# Shaping a minibinder for an SRPBCC family protein

The target is a bacterial SRPBCC family protein.

Target sequence: MEKIKIEAHINVRVESIWNAYNSAEDIMQWNHASDNWHCTSSINDLRIGGKFKNRMEAKDGSMGFDFEGTYTNLEPFKKIAYVMPDGRHVSINFESKKSATDIIVIFDAESENPIGMQRDGWQAILNNFKSYVEKTYANTQTGQSL

Starting minibinder sequence: RPLTRRERMAENFRNQMLYRYYKRARRRAKSPEEKEALDRAKADLSRRRLDDFDAYLALFKKYLDEEDYRLLVELLEAMRRAARRR

In silico complex, binder last:
């Protein structure tokens, strides 16, 4: 089983990163590989054994699918791990660098598509996340919002 | 036969990636006529009209860097393999 690694350095503190990564409202803004797709709903039961489901749709309405998983490990502000319905594992590690965060994602490759294509697509989504949080959280203190 | 959940997810992912490589090529094309040719190729590939496969590859090669072109070739070959399995 081949694993793919992607990464990002994000100039936002880890608390804001964690919130944006796991909040349904934020997920719907950043979770797409290309501009002609969007996430139209997100449900996230963030606990070990809990499930998430993100509805992904082409903006022209022609197609869609659910991206989903079951959490296998959660260490607040440090680690998320989950398994997809086909048995592929994903781990996300967050490393705080004071006002910045390093994210490393490692996931099991699927056999239908080339490895390089999978890496490029997953990296694109992570890059969208980076752009979104750097734009949204650059001057906002997350601890004040409730 | 109907696609499995795994096959449908993989197919949708291929469509998303095709759009990305097409947009990169389109940005580099010099004229409206060249952009229109890319738009037509993308539309044909999205519908799995693969009769002109080599012509589509040659068209994209003009506007993609070597790494992006290699990835597009792999994408389109995966698309062909998926079509043959059905």
């Amino acid at each position: 089983m081949e694993k793919i690694k992607i990464e990002a350095h994000i100039n936002v503190r880890v608390e804001s990163i964690w919130n944006a990564y796991n909040s349904a409202e934020d997920i719907m803004q950043w979770n797409h590989a290309s501009d002609n797709w969007h996430c139209t709903s997100s449900i996230n039961d963030l606990r070990i054994g809990g499930k998430f489901k993100n509805r992904m749709e082409a903006k022209d309405g022609s197609m869609g699918f659910d991206f989903e998983g079951t959490y296998t490990n959660l260490e607040p502000f440090k680690k998320i791990a989950y398994v997809m319905p086909d048995g592929r594992h994903v781990s996300i590690n967050f490393e705080s660098k004071k006002s910045a965060t390093d994210i490393i994602v490692i996931f099991d490759a699927e056999s239908e598509n080339p490895i390089g294509m999978q890496r490029d697509g997953w990296q694109a989504i992570l890059n969208n996340f980076k752009s979104y949080v750097e734009k949204t959280y650059a001057n906002t203190q997350t601890g004040q919002s409730l | 036969r109907p696609l499995t959940r795994r096959e449908r997810m993989a197919e949708n992912f291929r469509n998303q990636m095709l759009y990305r490589y097409y947009k990169r090529a389109r940005r580099r094309a010099k004229s409206p006529e060249e952009k229109e040719a890319l738009d037509r190729a993308k539309a044909d590939l999205s519908r799995r009209r693969l009769d002109d496969f080599d012509a589509y590859l040659a068209l994209f090669k003009k506007y993609l860097d070597e790494e992006d072109y290699r990835l597009l070739v792999e994408l389109l070959e995966a698309m062909r393999r998926a079509a043959r399995r059905r």

All the structures and binding effects described here come from computational prediction, not from laboratory measurement.

## The binder's first helix against the target's loops and strands

How does changing R to E at binder position 14 look for binding?

Result: Poor; predicted binding deteriorates. R14, in the binder's first helix, hydrogen-bonds to target N113 and rests against both N113 and M117. Glutamate keeps N113 but loses M117. The backbone hydrogen bond from binder A10 to target N113 also goes, as does the salt bridge from binder R5 to target E68. The shorter, negative side chain may sit badly near the target's acidic E112.

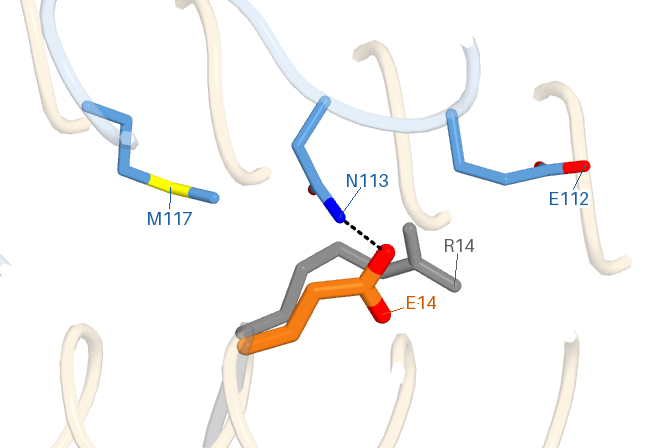
R to E at position 14, with the old side chain gray, the new one orange, and target E112, N113 and M117 blue. These views use one predicted model apiece and draw its polar contacts as dashes; the description keeps to bonds found in a majority of the models.

Does Y to T at position 19, together with R to H at position 85, raise binding?

Result: It doesn't; the pair is predicted to lower it. Binder Y19 lies against target S34 and N36, while the smaller threonine reaches only N36. In the binder's fourth helix, histidine gives up R85's salt bridge to target E112. Either loss could be responsible.

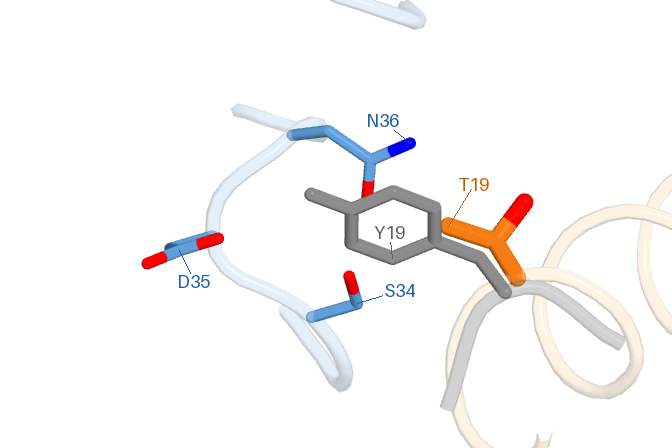
Y to T at position 19, beside target S34, D35 and N36.

Do M to A at position 9 and E to D at position 74 help or harm binding?

Result: Together they harm it, according to the prediction. Binder M9 leans on F65 in a target strand, whereas alanine makes no lasting contact. Binder residue 74 touches target P114 in either form, so the missing hydrophobic contact is the likelier cause, though this variant cannot separate the two.

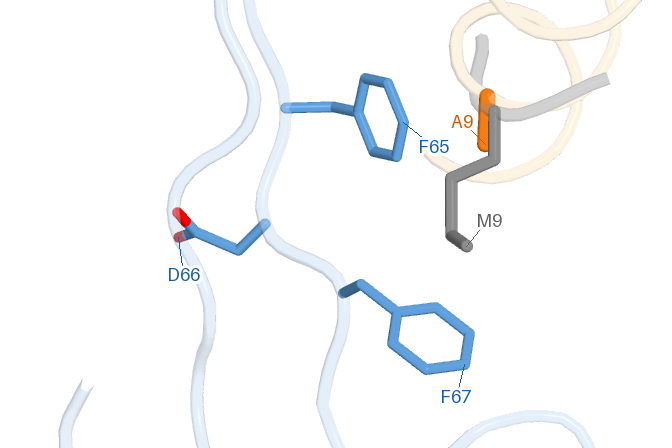
M to A at position 9, near target F65, D66 and F67.

What is the outlook for Q to E at position 16?

Result: Unfavorable; modelled binding weakens. Glutamate retains glutamine's contact with target W37 and adds a hydrogen bond to the backbone of target A33. Elsewhere, however, binder R6, M9 and N12 lose contacts with target D86, F65 and W37, respectively. The local gain may come at the cost of how the whole helix sits.

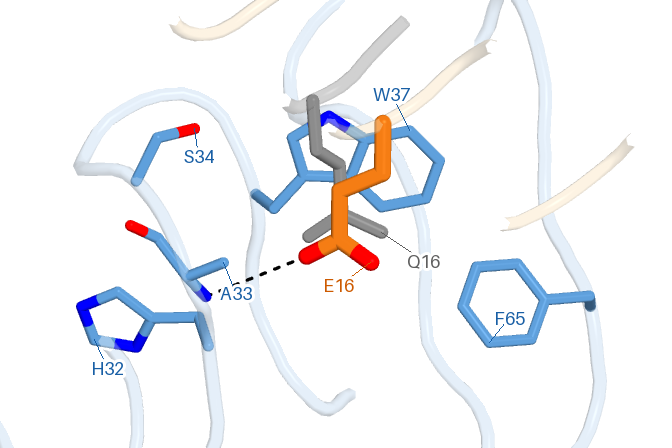
Q to E at position 16, with target A33, S34, W37 and F65.

## The target's helix and the loop leading into it

Does R to I at position 14 strengthen binding?

Result: No, predicted binding falls sharply. The binder can no longer be placed reliably on the target, so its new contacts are unknown. Isoleucine's side chain cannot reproduce arginine's hydrogen bond to target N113. Taken with the glutamate variant, this suggests that the position benefits from both reach and polarity.

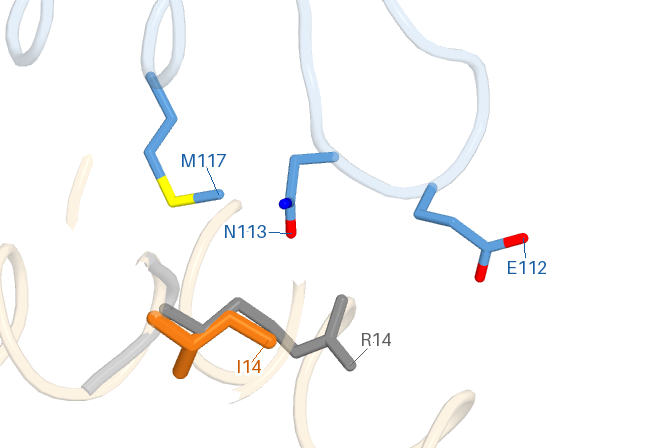
R to I at position 14, alongside target E112, N113 and M117.

Is M to V at position 17, paired with L to Y at position 75, a help or a harm?

Result: A large harm to computed binding. In the current lead, still the starting design, binder M17 spans target M117, D120 and G121, and binder L75 also meets M117. The variant has no dependable bound arrangement. Valine may be too short, or tyrosine too bulky, for this shared patch.

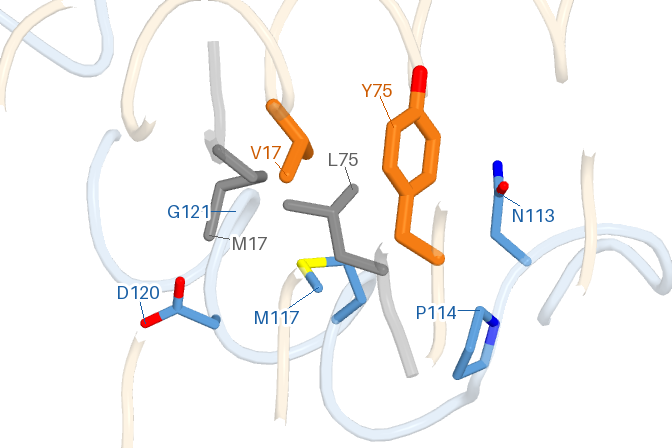
M to V at position 17 and L to Y at position 75, around target P114, M117, D120 and G121.

How does A to M at position 10 look?

Result: Unremarkable, with predicted binding about the same. Alanine sits against target E112, its backbone hydrogen-bonded to N113. Methionine contacts target E110 instead, and binder R6 picks up a salt bridge to target E112. The exchange appears roughly even, and the current lead keeps alanine.

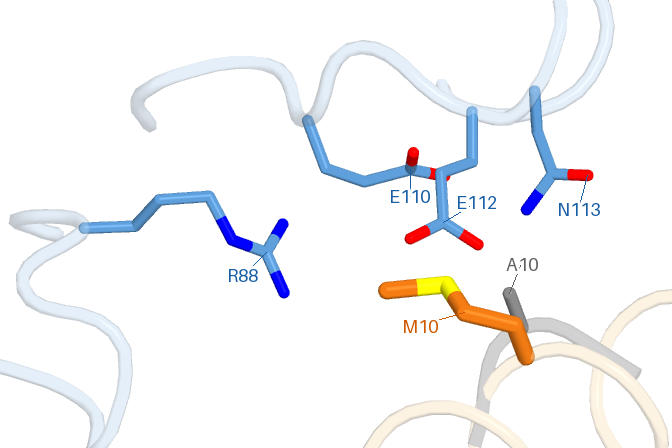
A to M at position 10, near target R88, E110, E112 and N113.

Do F to L at position 13 and R to W at position 20 raise binding?

Result: They do in the prediction, and this variant becomes the current lead. Leucine preserves phenylalanine's contacts with target M117 and Q118 but not G121. Tryptophan gives up arginine's hydrogen bond to the target A33 backbone, stays against S34 and extends to D120 and A124. Its broad ring may usefully bridge a target loop and helix, although neither change is tested alone. Binder M9 meanwhile moves from target F65 to M84 and P85, and binder R5 and R6 lose their salt bridges.

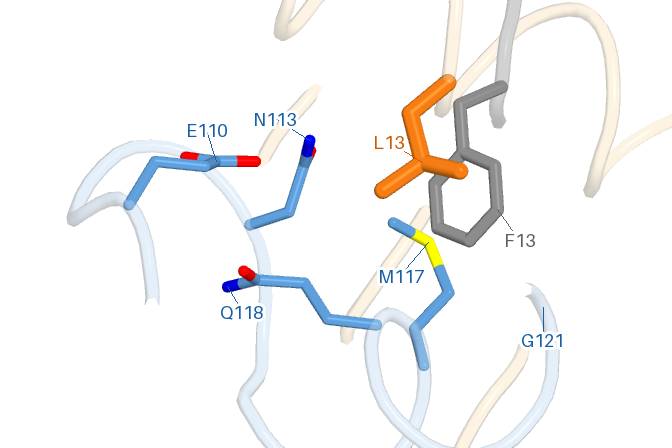
F to L at position 13, facing target M117, Q118 and G121.

Do M to I at position 17 and E to D at position 74 help or hurt?

Result: They hurt predicted binding badly. Isoleucine holds on to target M117 but loses D120 and G121, while aspartate leaves target P114 and only grazes M117. Binder L71 also parts from target G116. Glycine leaves room for a neighbor to approach closely, and flexible methionine may fill the space over G121 better than branched isoleucine or valine. Both were tried with another change, so this remains an inference.

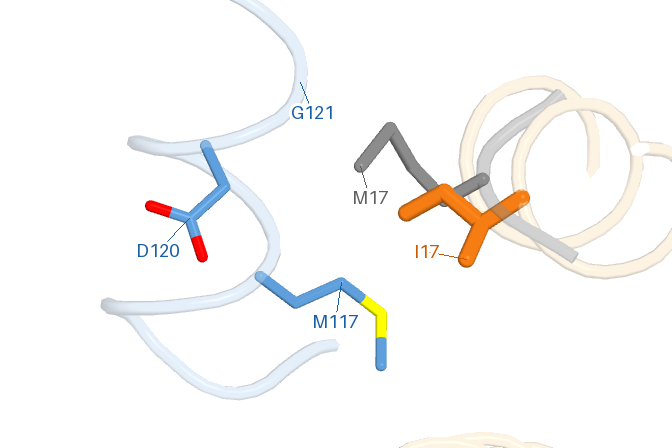
M to I at position 17, opposite target M117, D120 and G121.

## Along the contact face of the first helix

How does binding fare with M to P at position 9?

Result: Very poorly; it is predicted to deteriorate steeply. Methionine in the current lead covers target M84, P85 and D86, whereas proline touches only F65. Proline lacks the backbone NH used in helical hydrogen bonding, and new contacts at binder E7, R8 and N12 suggest that this part of the helix shifts.

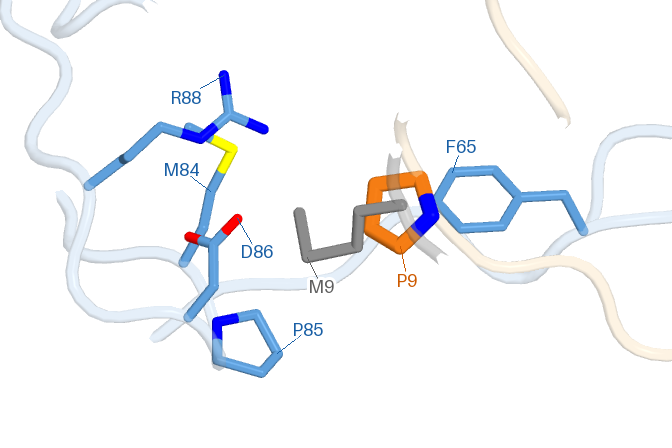
M to P at position 9, with target F65, M84, P85 and D86.

Does combining A to P at position 10 with Y to F at position 19 improve binding?

Result: It doesn't; expected binding drops. Proline keeps alanine's contacts and adds target E110, though it may strain the helix. Phenylalanine stays against target N36 and W37 but loses A58 and, lacking tyrosine's hydroxyl, the hydrogen bonds to D60 and S62. Both changes could contribute.

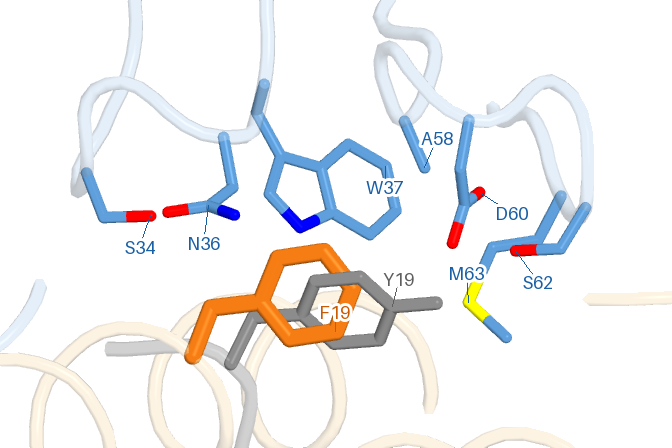
Y to F at position 19, among target N36, W37, A58, D60 and S62.

Does R to E at position 14 help or harm now that the binder carries L13 and W20?

Result: It harms modelled binding severely. Arginine still hydrogen-bonds to target N113 in the current lead, but with glutamate no trustworthy complex emerges. Repulsion from target E112 is again plausible, though there are no new contacts to explain the larger penalty.

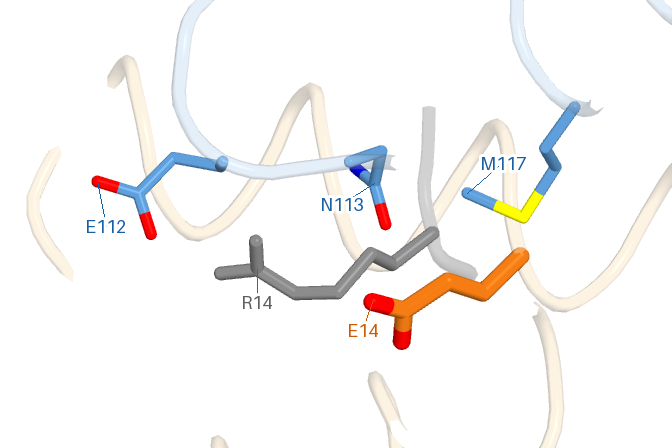
R to E at position 14, next to target E112, N113 and M117.

How does Y to H at position 19 look for binding?

Result: Promising: predicted binding improves, and H19 joins the current lead. Histidine keeps target N36 but trades tyrosine's contacts with W37, A58, D60 and S62 for contact with S34 and a hydrogen bond to D35. Farther away, binder R5 regains its salt bridge to target E68, and binder M9 returns to target F65. A compact ring that can hydrogen-bond seems to suit this polar target loop, and neither threonine nor phenylalanine offers both features.

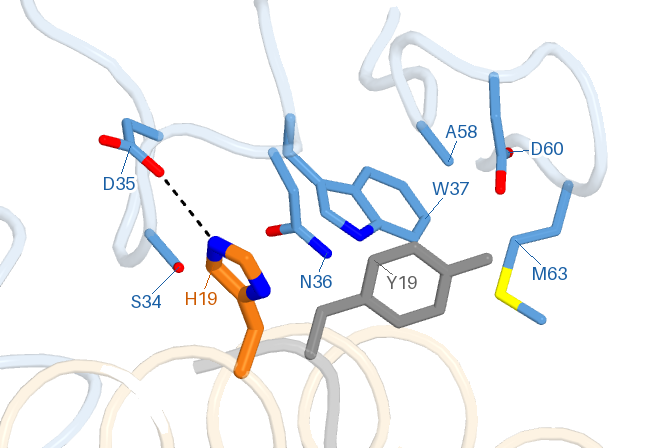
Y to H at position 19, beside target S34, D35, N36 and W37.

## The surfaces around target M117 and W37

Do L to Y at position 13, M to Q at position 17 and R to L at position 85 raise binding?

Result: They don't; computed binding is far lower. In the current lead, L13 and M17 both press on target M117, and binder R85 pairs with target E112. The variant's placement is too uncertain to read contacts from. Polar groups at 13 and 17 may be costly to bury, and leucine cannot form a salt bridge, but the effects cannot be separated.

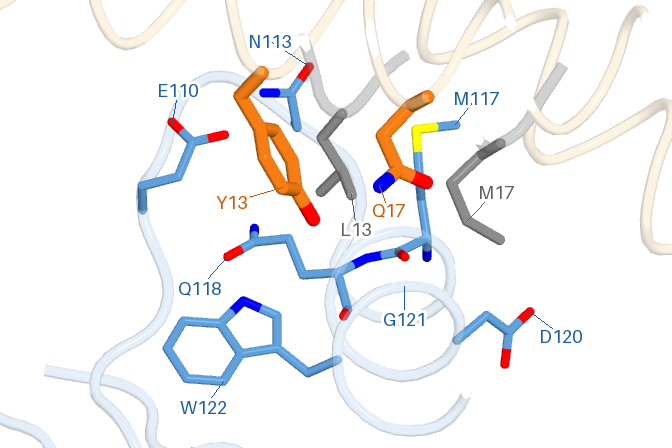
L to Y at position 13 and M to Q at position 17, against target M117, Q118, D120 and G121.

Do N to W at position 15, Q to Y at position 16 and Y to W at position 21 help or harm?

Result: They are predicted to do great harm. Binder W15 keeps target M63 but loses asparagine's hydrogen bonds to N36 and W37. Binder Y16 adds target F65 and retains the backbone bond to A33, but not the one to S34. Binder W21 loses tyrosine's hydrogen bond to target D120 and merely brushes M117. Extra aromatic bulk apparently fails to make up for these polar contacts.

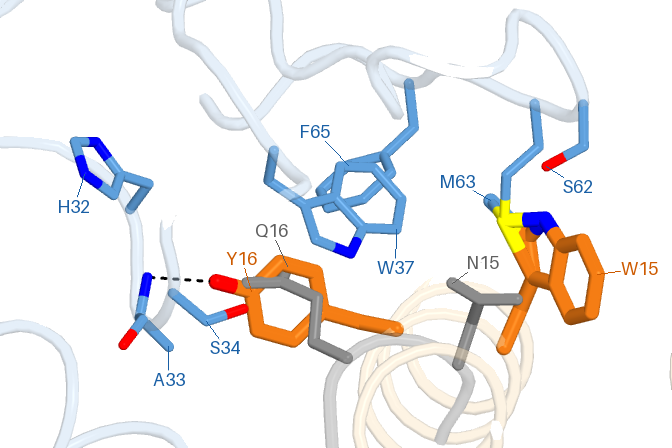
Q to Y at position 16 and N to W at position 15, near target A33, W37, M63 and F65.

What is the outlook for N to A at position 12, E to D at position 34 and K to Y at position 42?

Result: Favorable: predicted binding improves, and all three changes are kept. Alanine touches target W37 and F65 just as asparagine does. In the binder's second helix, residue 34 has no stable target contact and residue 42 only skims target N36, before and after. Binder H19 switches its hydrogen bond from target D35 to S34, while binder Q16 and K23 each lose a polar contact. A small, nonpolar, helix-friendly residue may suit the two aromatic rings, but the contacts do not clearly explain the gain, and no single change can take the credit.

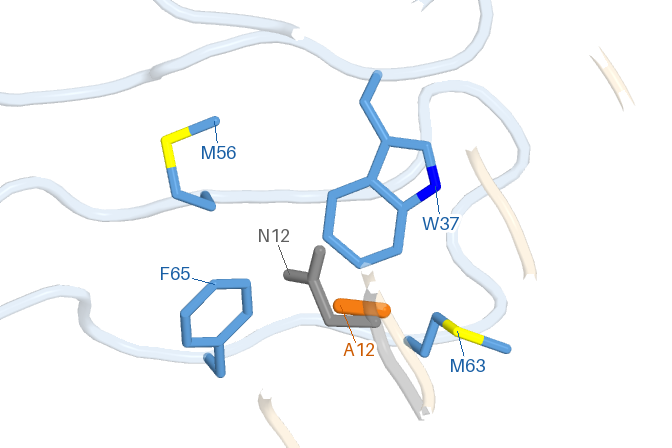
N to A at position 12, facing target W37, M56, M63 and F65.

## What this target wants from a binder

That last variant is the best overall, with far better predicted binding than the start. It carries A12, L13, H19, W20, D34 and Y42.

Final sequence: RPLTRRERMAEALRNQMLHWYYKRARRRAKSPEDKEALDRAYADLSRRRLDDFDAYLALFKKYLDEEDYRLLVELLEAMRRAARRR

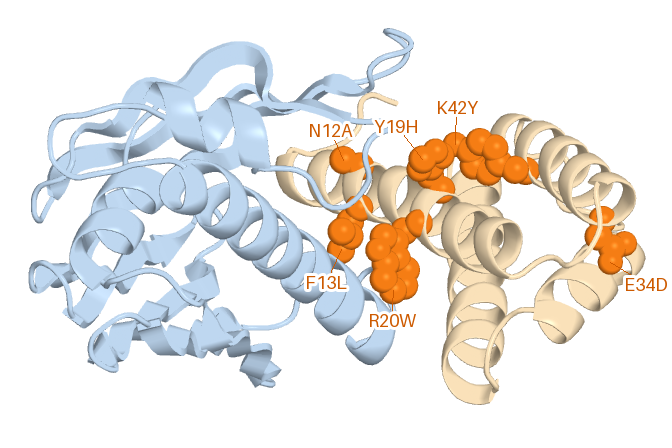
The whole final complex, with the target pale blue, the binder pale orange, and side chains that differ from the start as orange spheres.

The predictions favor an interface carried by the binder's first helix, with a nonpolar center. Methionine at 9 meets target F65, F67 and M84, and alanine at 12 meets target W37 and F65. Leucine at 13 and methionine at 17 cover the target helix around M117, while tryptophan at 20 spans target S34 and A124. The fourth helix adds support, with binder L71, E74 and L75 along target P114 to M117, and binder R85 paired with target E112. Much of the evidence for these side chains comes from combined changes.

Around that center, the predictions favor specific polar residues. Single changes support arginine at 14 for target N113, neutral glutamine over glutamate at 16, and histidine at 19 for the target loop around S34. The hydrogen bonds of binder N15 and Y21 also look worth preserving.

The predictions disfavor glutamate or isoleucine at 14. They also go against variants with proline at 9 or 10, alanine at 9, a branched or polar replacement at 17, or larger aromatic rings at 15, 16 and 21 together.